# Reshaping a nanobody's loops against a STAS/SEC14 domain protein

We begin with a nanobody of 124 residues that has no convincing way of sitting on its target: the modeled complex gives it no reliable position. That target is a STAS/SEC14 domain-containing protein from Bacteroidota, possibly just one domain of it.

Here is the target: MDRYKILWKNEHIGRLTKIIPDMSYLEGTWEPNSTDLAQKFTDLISNFDTKSVMLNPIKGIRAILEDQNSYQTHISVISLGVNNELLVKKIIEESAIEWLLKNVPEE

And here is the starting nanobody: QVQLQESGGGLVQAGGSLRLSCAASEHIDGVRSVGWFRQAPGKEREFVAAITWDGSSTYYADSVKGRFTISRDNAKRTQYLQMSSLKPEDTAVYYCAASFWRRGVTDSENYDYWGQGTQVTVSS

Predicted starting complex, target first:
Amino acid sequence: MDRYKILWKNEHIGRLTKIIPDMSYLEGTWEPNSTDLAQKFTDLISNFDTKSVMLNPIKGIRAILEDQNSYQTHISVISLGVNNELLVKKIIEESAIEWLLKNVPEE
Amino acid sequence: QVQLQESGGGLVQAGGSLRLSCAASEHIDGVRSVGWFRQAPGKEREFVAAITWDGSSTYYADSVKGRFTISRDNAKRTQYLQMSSLKPEDTAVYYCAASFWRRGVTDSENYDYWGQGTQVTVSS
């Protein structure tokens, strides 16, 4: 069973389970940790409109997806759906990573 | 601005068939499922059928299972709803819709793009 950790602001804030990969996209069940930072993250993405963030990736939350082998991938977290599912986009191209780093505001 | 446009609605006798089409005006990056909903006068919009963008999964409401078939032509960015053995209770405005989600396809709140609707009327 594939499980991914999400790291945000250098902290493990939760996991994605029941993963459905689709090219550069992943969706999975969001299982947040009980820390204050994990709650802040969950509150932020619960207010995201999926269409709005898909059309303007700068609105997504930049985070790290870590697989079971500790391999880390940059992601943009798009939104939290009605079934407690998180939609993320993997950021593979160096130019897209640089763009997000430059344009994604830090809280 | 992306638009979904339904066609193929009309008047048909009970027991008859219709094929609805839905085309997107342009590519929508990240769409993972497409579907059909319907709304009869005075009723809530209800789920009819859905298909994942890659065609790997199809979903049907119990009331249409075995009579309706959803399909998709990705090259044409078009989805189809083949309706057979039509009944008067199938009378409704039919809407096509597109979603960024592969799950929760029966919940209209998961759909991000909607067409204008096409009327299907089934006479007794």
């Amino acid at each position: 069973m594939d499980r991914y950790k999400i790291l945000w602001k250098n902290e493990h804030i939760g996991r994605l389970t029941k993963i459905i990969p689709d090219m550069s996209y992943l969706e999975g069940t969001w299982e947040p940790n009980s820390t204050d930072l994990a709650q802040k993250f969950t509150d932020l993405i619960s207010n995201f409109d999926t269409k709005s963030v898909m059309l303007n990736p700068i609105k997504g939350i930049r985070a790290i997806l870590e697989d079971q082998n500790s391999y880390q991938t940059h992601i943009s977290v798009i939104s939290l759906g009605v079934n407690n599912e998180l939609l993320v986009k993997k950021i593979i191209e160096e130019s897209a990573i640089e763009w997000l780093l430059k344009n994604v505001p830090e809280e | 601005q992306v638009q979904l446009q339904e066609s193929g609605g009309g008047l048909v006798q009970a027991g008859g068939s219709l094929r609805l089409s839905c085309a997107a005006s342009e590519h929508i990056d990240g769409v993972r499922s497409v579907g059909w909903f319907r709304q009869a006068p005075g009723k809530e919009r209800e789920f009819v059928a859905a298909i994942t963008w890659d065609g790997s999964s199809t979903y049907y409401a119990d009331s249409v299972k075995g009579r309706f078939t959803i399909s998709r032509d990705n090259a044409k960015r078009t989805q189809y709803l083949q309706m057979s053995s039509l009944k008067p209770e199938d009378t409704a405005v039919y809407y096509c819709a597109a979603s960024f989600w592969r799950r929760g396809v029966t919940d209209s709140e998961n759909y991000d793009y909607w067409g204008q609707g096409t009327q299907v009327t089934v006479s007794s």

Every structure I describe is a model, and every binding outcome is predicted from those models rather than measured. Numbering runs sequentially along each chain, without an antibody scheme. Substitutions are always in the binder, and each candidate is compared with the parent sequence, the best design so far.

## I28L/W101Y

We rearrange an aliphatic side chain in CDR1 and swap a CDR3 tryptophan for tyrosine. Neither old residue has contacts we can trust. I'd call I28L/W101Y a predicted loser for binding the target. The candidate finds no reliable position either, so contacts cannot tell us why.

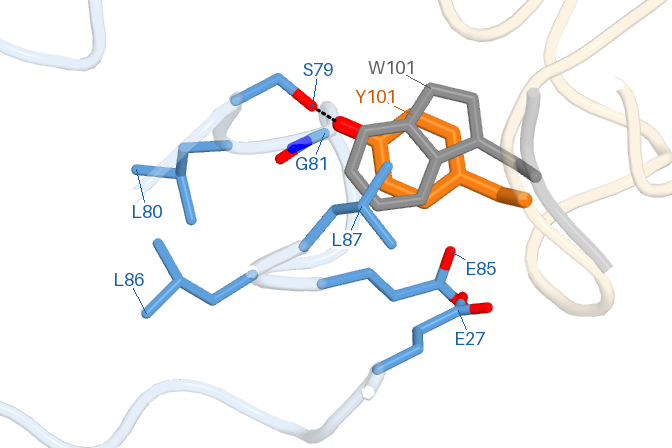
W101Y is shown with target E27, S79 to G81 and E85 to L87, with the old side chain gray, the new one orange and the target's residues blue. Throughout, dashed lines are the polar contacts of just the one model drawn; a bond that most other predictions lack is treated as absent in the text.

## F100Y/W101S

Here one CDR3 ring gains a hydroxyl and its neighbor shrinks to serine. Neither has a known partner. Should F100Y/W101S be adopted, the target is expected to be held more weakly. Placement stays uncertain, though losing a large ring may leave less surface to bury.

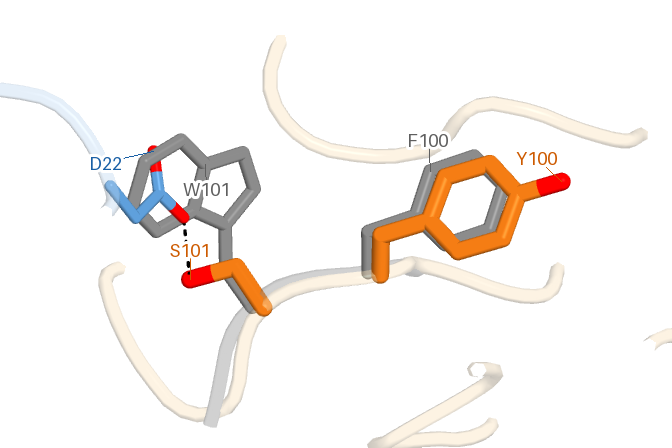
F100Y/W101S is shown near target D22, with the old binder laid onto the new pose.

## F100Y/R102S

The same tyrosine now comes with the removal of a CDR3 positive charge, again at positions without established contacts. Our calculations indicate that F100Y/R102S disfavors complex formation. No dependable interface appears, and we cannot separate the two effects.

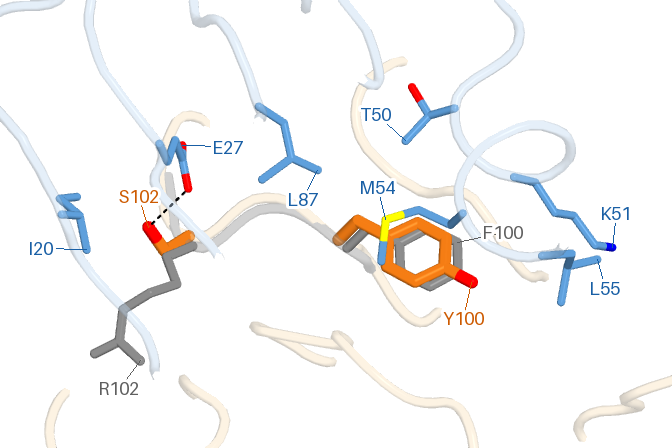
F100Y/R102S is shown with target I20, E27, T50, K51, M54, L55 and L87.

## R102F/Y113E

This candidate trades arginine for a ring and a ring for an acid, both in the still unplaced CDR3. In complex with the target, R102F/Y113E is predicted to be affinity-reducing. The loop becomes more negative, but with no settled pose I can't say whether that matters.

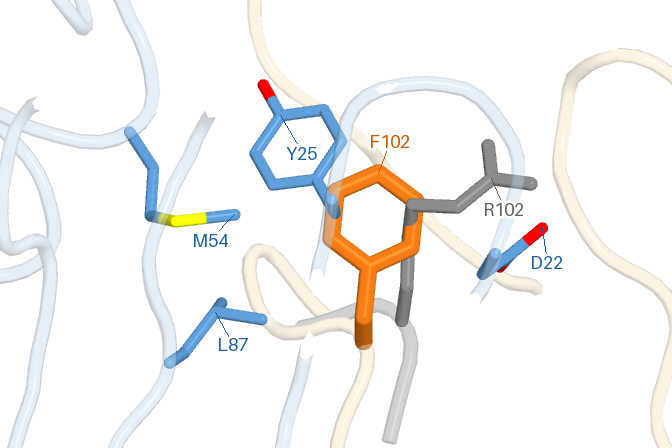
R102F is shown with target D22, Y25, M54 and L87, with the old binder laid onto the new pose.

## N110M/Y113I

Now two polar CDR3 side chains, neither with an assigned partner, become nonpolar. On the prediction, I'd call N110M/Y113I a loser for binding. Extra hydrophobicity here does not settle the nanobody onto a site.

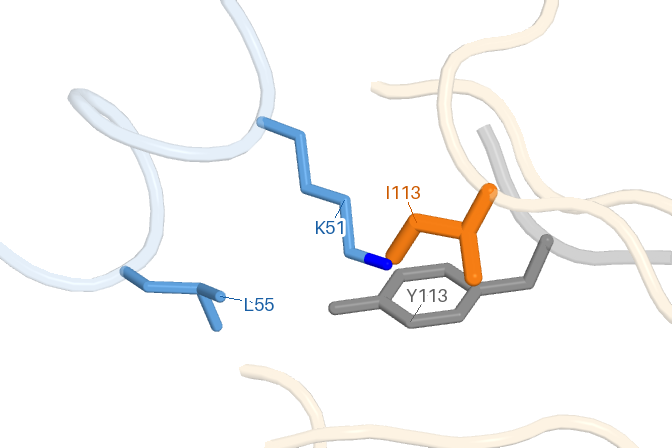
Y113I is shown with target K51 and L55.

## G30N/Y113F

We give a CDR1 glycine a side chain and take the hydroxyl off Y113 in CDR3. Their contacts in the parent are unknown. With G30N/Y113F adopted, the modeled grip on the target is weaker. The pose remains unresolved and offers no explanation.

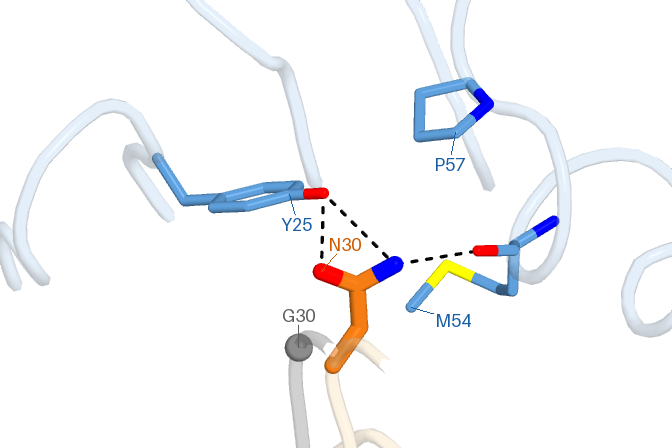
G30N is shown with target Y25, M54 and P57.

## W101F/E109G

In CDR3, tryptophan becomes the smaller phenylalanine and a glutamate becomes glycine. Neither starts with a trustworthy contact. Our calculations indicate that W101F/E109G strongly favors complex formation, and it becomes the parent sequence.

Now we have an interface. Binder F101 lies against the target's strands, touching E27, S79, L80, G81, E85, L86 and L87. A target glycine among leucines plausibly leaves a shallow seat for a flat, nonpolar ring. Binder G109 makes no lasting contact, but it could help by removing a charge or freeing the loop, so the pair shares the credit.

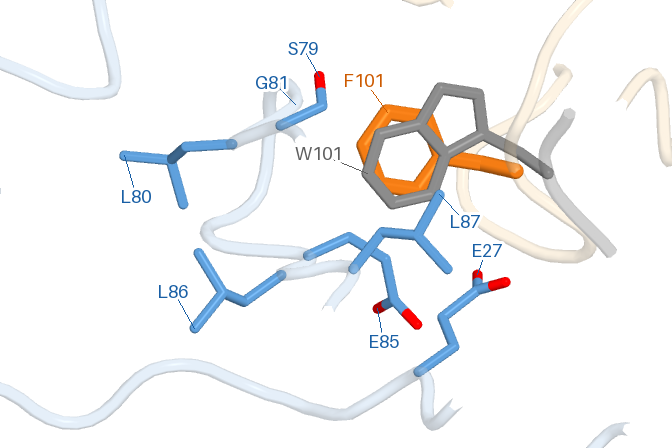
W101F is shown with target E27, S79 to G81 and E85 to L87.

## D29F/R32K/D112N

In CDR1, D29 only grazes target M54, while R32 forms a salt bridge with target D22 and rests on Y25. In CDR3, D112 leans on target K51 and makes a backbone hydrogen bond to it. For the complex, D29F/R32K/D112N is computed to be affinity-enhancing, and we carry all three forward.

The new F29 packs against M54 and L55 on the target's helix. K32 keeps the salt bridge but leaves Y25, and N112 retains only the hydrogen bond. My inference is that covering a hydrophobic patch with a ring outweighs those losses, although no substitution is isolated.

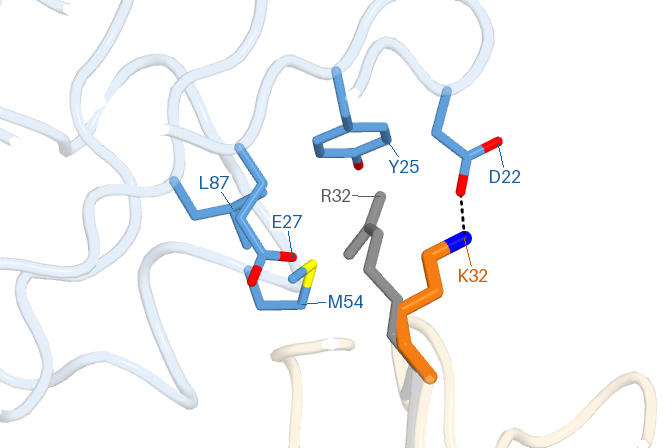
R32K is shown with target D22, Y25, E27, M54 and L87.

## F29D/F101W

This candidate restores two original residues, replacing the phenylalanine on target M54 and L55 and the one on the strands around G81. I'd call F29D/F101W a heavy predicted loser for binding. The reliable pose disappears. Since an earlier parent docked with D29, I suspect the tryptophan, which may be too bulky for that seat.

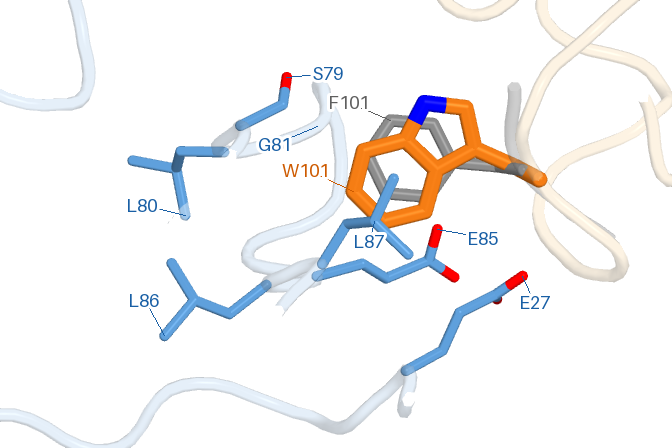
F101W is shown with target E27, S79 to G81 and E85 to L87.

## F100Y/Y113Q

Both of these CDR3 rings face the target's helix, F100 on T50, K51 and M54, and Y113 on K51. Should F100Y/Y113Q be adopted, we expect the target to be held much more weakly.

Y100 keeps T50 and M54 and reaches L87, and binder F101 picks up L80. But target K51 is nearly abandoned: Y100 leaves it, Q113 hardly reaches it, and N112 loses its hydrogen bond. A ring lying along a lysine's aliphatic stem is useful packing, which glutamine probably cannot replace.

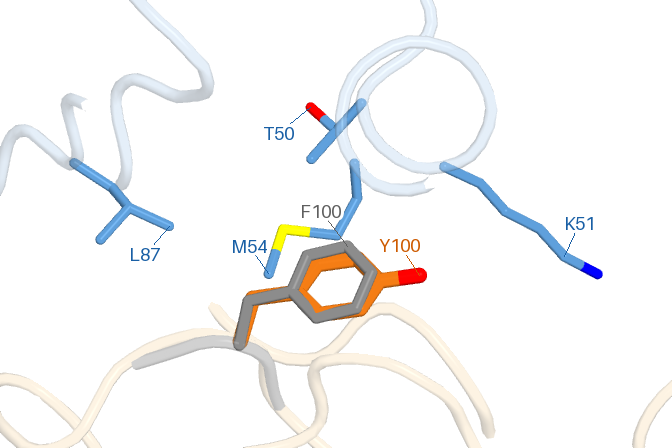
F100Y is shown with target T50, K51, M54 and L87.

## K32R/F100Y

Binder K32 pairs with target D22, and F100 sits on T50, K51 and M54. Our calculations indicate that K32R/F100Y favors complex formation, so this is the new parent sequence.

Arginine keeps the salt bridge and recovers target Y25, while Y100 touches the same residues as phenylalanine did. The likely gain is arginine's flat guanidinium group, which can pair with an acid and lie against a ring at once. Tyrosine at 100 is evidently tolerated here, which points toward Y113Q in the previous candidate.

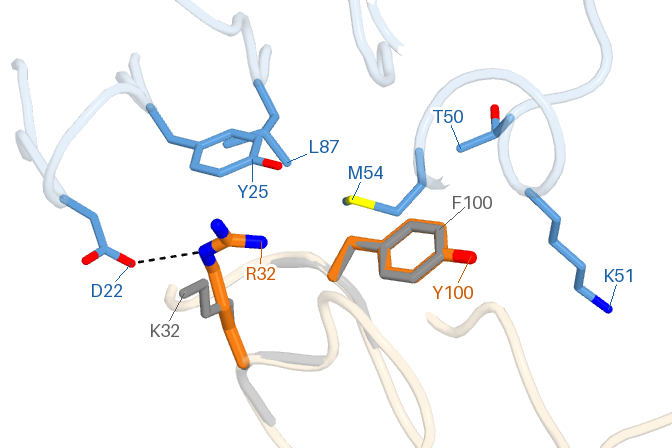
K32R/F100Y is shown with target D22, Y25, T50, K51, M54 and L87.

## R32P/Y100L/F101A

These substitutions replace the arginine on target D22 and Y25, the tyrosine on the helix, and the phenylalanine on the strands. In complex with the target, R32P/Y100L/F101A is predicted to be sharply affinity-reducing. The nanobody no longer docks dependably. A salt bridge and two rings go together, and proline also constrains the backbone, so several causes are plausible.

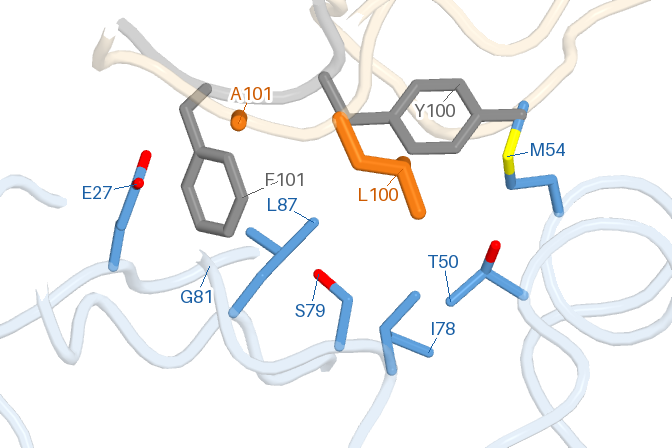
Y100L/F101A is shown with target E27, T50, M54, I78, S79, G81 and L87.

## F29Y/F101K/R102T

Binder F29 covers target M54 and L55, F101 occupies its strand site, and R102 makes a backbone hydrogen bond to target E27. Going by the model, I'd call F29Y/F101K/R102T a major loser for binding. No stable placement survives. Despite the nearby glutamates, lysine is probably a poor match for a partly nonpolar seat, though the other substitutions may contribute.

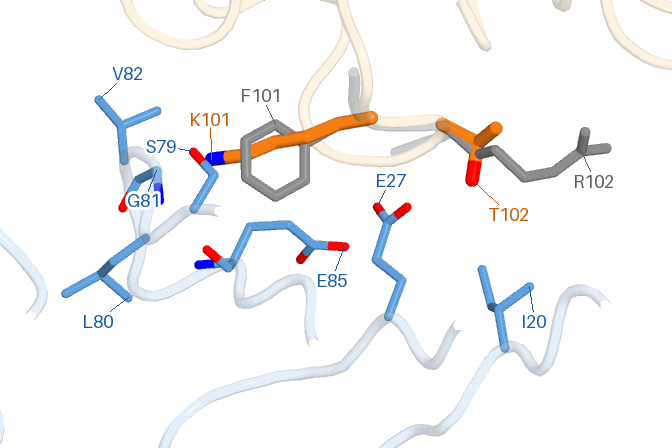
F101K/R102T is laid onto the earlier design's pose, with target I20, E27, S79 to V82 and E85.

## G30A/R32K/R103E

Binder G30 brushes target M54, and R32 holds D22 and Y25. R103, in CDR3, forms a salt bridge with target E85, packs on it and I20, and hydrogen-bonds to the K18 backbone and, through its own backbone, to E27. Should G30A/R32K/R103E be adopted, the predicted hold on the target is far weaker.

Again the pose is lost. Lysine at 32 has docked before, so my main suspect is the charge reversal, which would put an acid beside target E85 and E27.

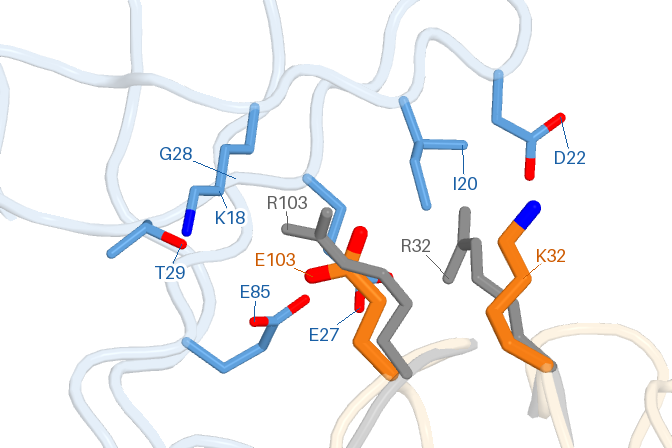
R32K/R103E is laid onto the earlier design's pose, with target K18, I20, D22, E27, G28, T29 and E85.

## R32L/R102N

Two arginines become neutral: R32, the partner of target D22 and Y25, and R102, whose backbone bonds to E27. Our calculations indicate that R32L/R102N strongly disfavors complex formation. We cannot place this candidate reliably. Leucine cannot form the salt bridge, and this acidic part of the target probably needs positive charge opposite it.

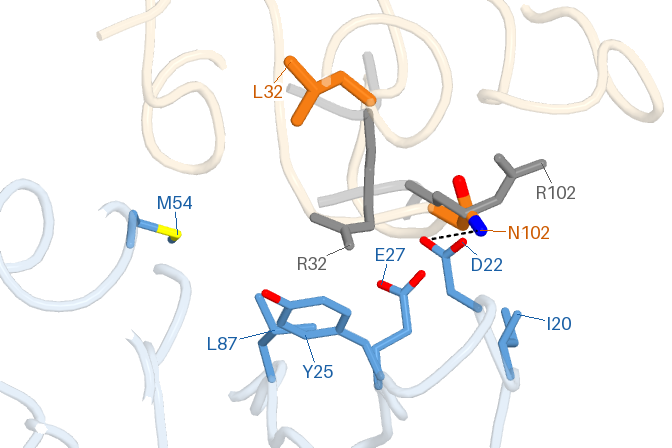
R32L/R102N is shown with target I20, D22, Y25, E27, M54 and L87.

## G30E/Y113F

In the parent, G30 just skims target M54, and Y113 rests on K51. For the complex, G30E/Y113F is modeled as strongly affinity-reducing.

Yet contacts appear. E30 hydrogen-bonds to target Y25 and packs on Y25, M54 and P57. F113 moves to M54, and Y100 reaches I78, S79 and the T50 backbone. Meanwhile Y100, N112 and position 113 all lose their contacts with target K51. That loss, or the cost of burying an acid, may outweigh the additions.

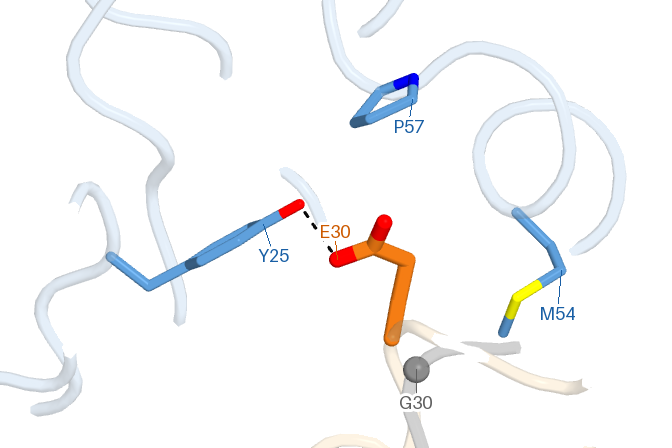
G30E is shown with target Y25, M54 and P57.

## F29Y/F101L

We add a hydroxyl to the ring on target M54 and L55, and replace the ring on the strands with leucine. I'd call F29Y/F101L a loser in predicted binding. Y29 keeps both partners, but L101 touches only target E27 and E85, giving up S79, G81, L86 and L87. Hydrophobicity alone seems insufficient, and the site appears to want phenylalanine's reach and shape.

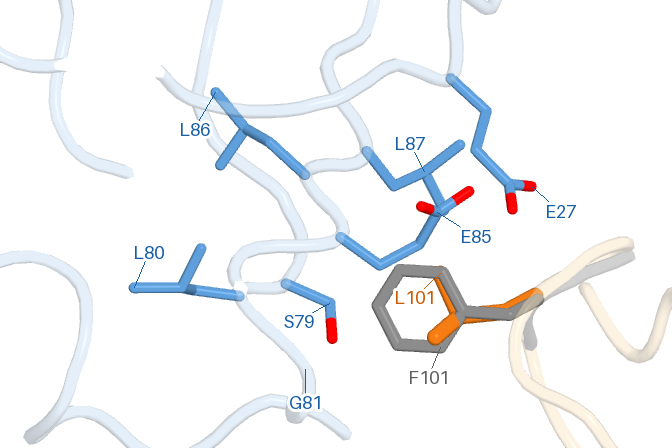
F101L is shown with target E27, S79 to G81 and E85 to L87.

## Y100A/D107Y

In CDR3, Y100 packs on target T50, K51 and M54, and D107 lies against V82. Should Y100A/D107Y be adopted, the target is predicted to be held more tightly, and we keep both substitutions.

A100 touches only M54, while Y107 covers V82 and N83. The binder also resettles: framework V2 meets target L55, and I28 takes over M54 and L55 from F29, while N112 loses its bond to K51. A ring should suit valine better than an acid does, and alanine may give the loops room to shift. Either could account for the gain.

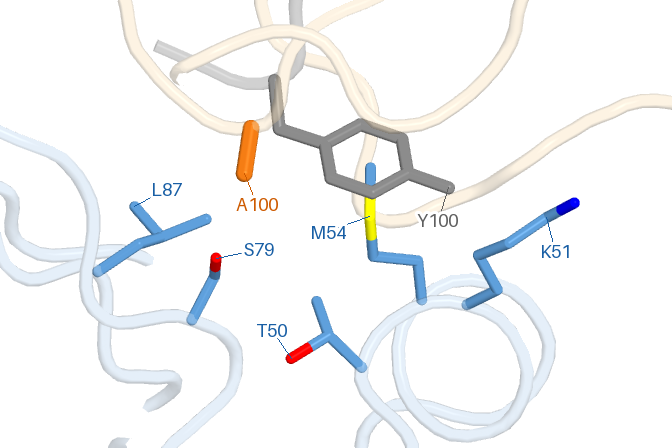
Y100A is shown with target T50, K51, M54, S79 and L87.

## The resulting design

That candidate is the best overall, with a confidently modeled interface and far better predicted binding than the start. It carries D29F/F100A/W101F/D107Y/E109G/D112N, with arginine restored at 32.

Its sequence is: QVQLQESGGGLVQAGGSLRLSCAASEHIFGVRSVGWFRQAPGKEREFVAAITWDGSSTYYADSVKGRFTISRDNAKRTQYLQMSSLKPEDTAVYYCAASAFRRGVTYSGNYNYWGQGTQVTVSS

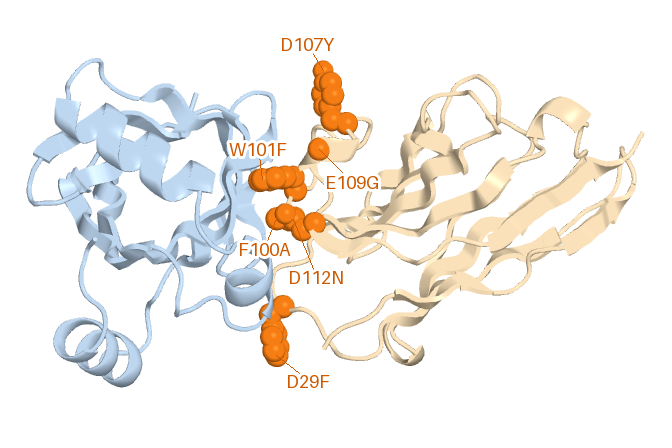
The whole final complex is shown with the target pale blue, the binder pale orange and side chains that differ from the start as orange spheres.

## What this target wants

The predictions favor phenylalanine at binder position 101, seated on the strands around target G81 and L87. Candidates with tryptophan, tyrosine, serine, alanine, lysine or leucine there all fare worse, though always alongside other substitutions.

They also favor positive charge facing the target's acids: binder R32 and R102 pair with D22, and R103 with E85. Binder W53 in CDR2 adds a hydrogen bond to D22 and packs on M23. Binder D54 sits near that same acid, a possible repulsion that remains untested.

On the target's helix, the models favor nonpolar cover for M54 and L55, supplied by binder V2, I28 and A100, with Y113 holding K51. Binder F29 ends up on target P57, and its backbone and that of G30 hydrogen-bond to the M54 backbone. Position 100 needs no ring, at least when Y107 covers target V82 and N83.

What the predictions counsel against is neutralizing or reversing those arginines, adding a side chain at 30, replacing Y113, and assuming that new contacts mean a better design.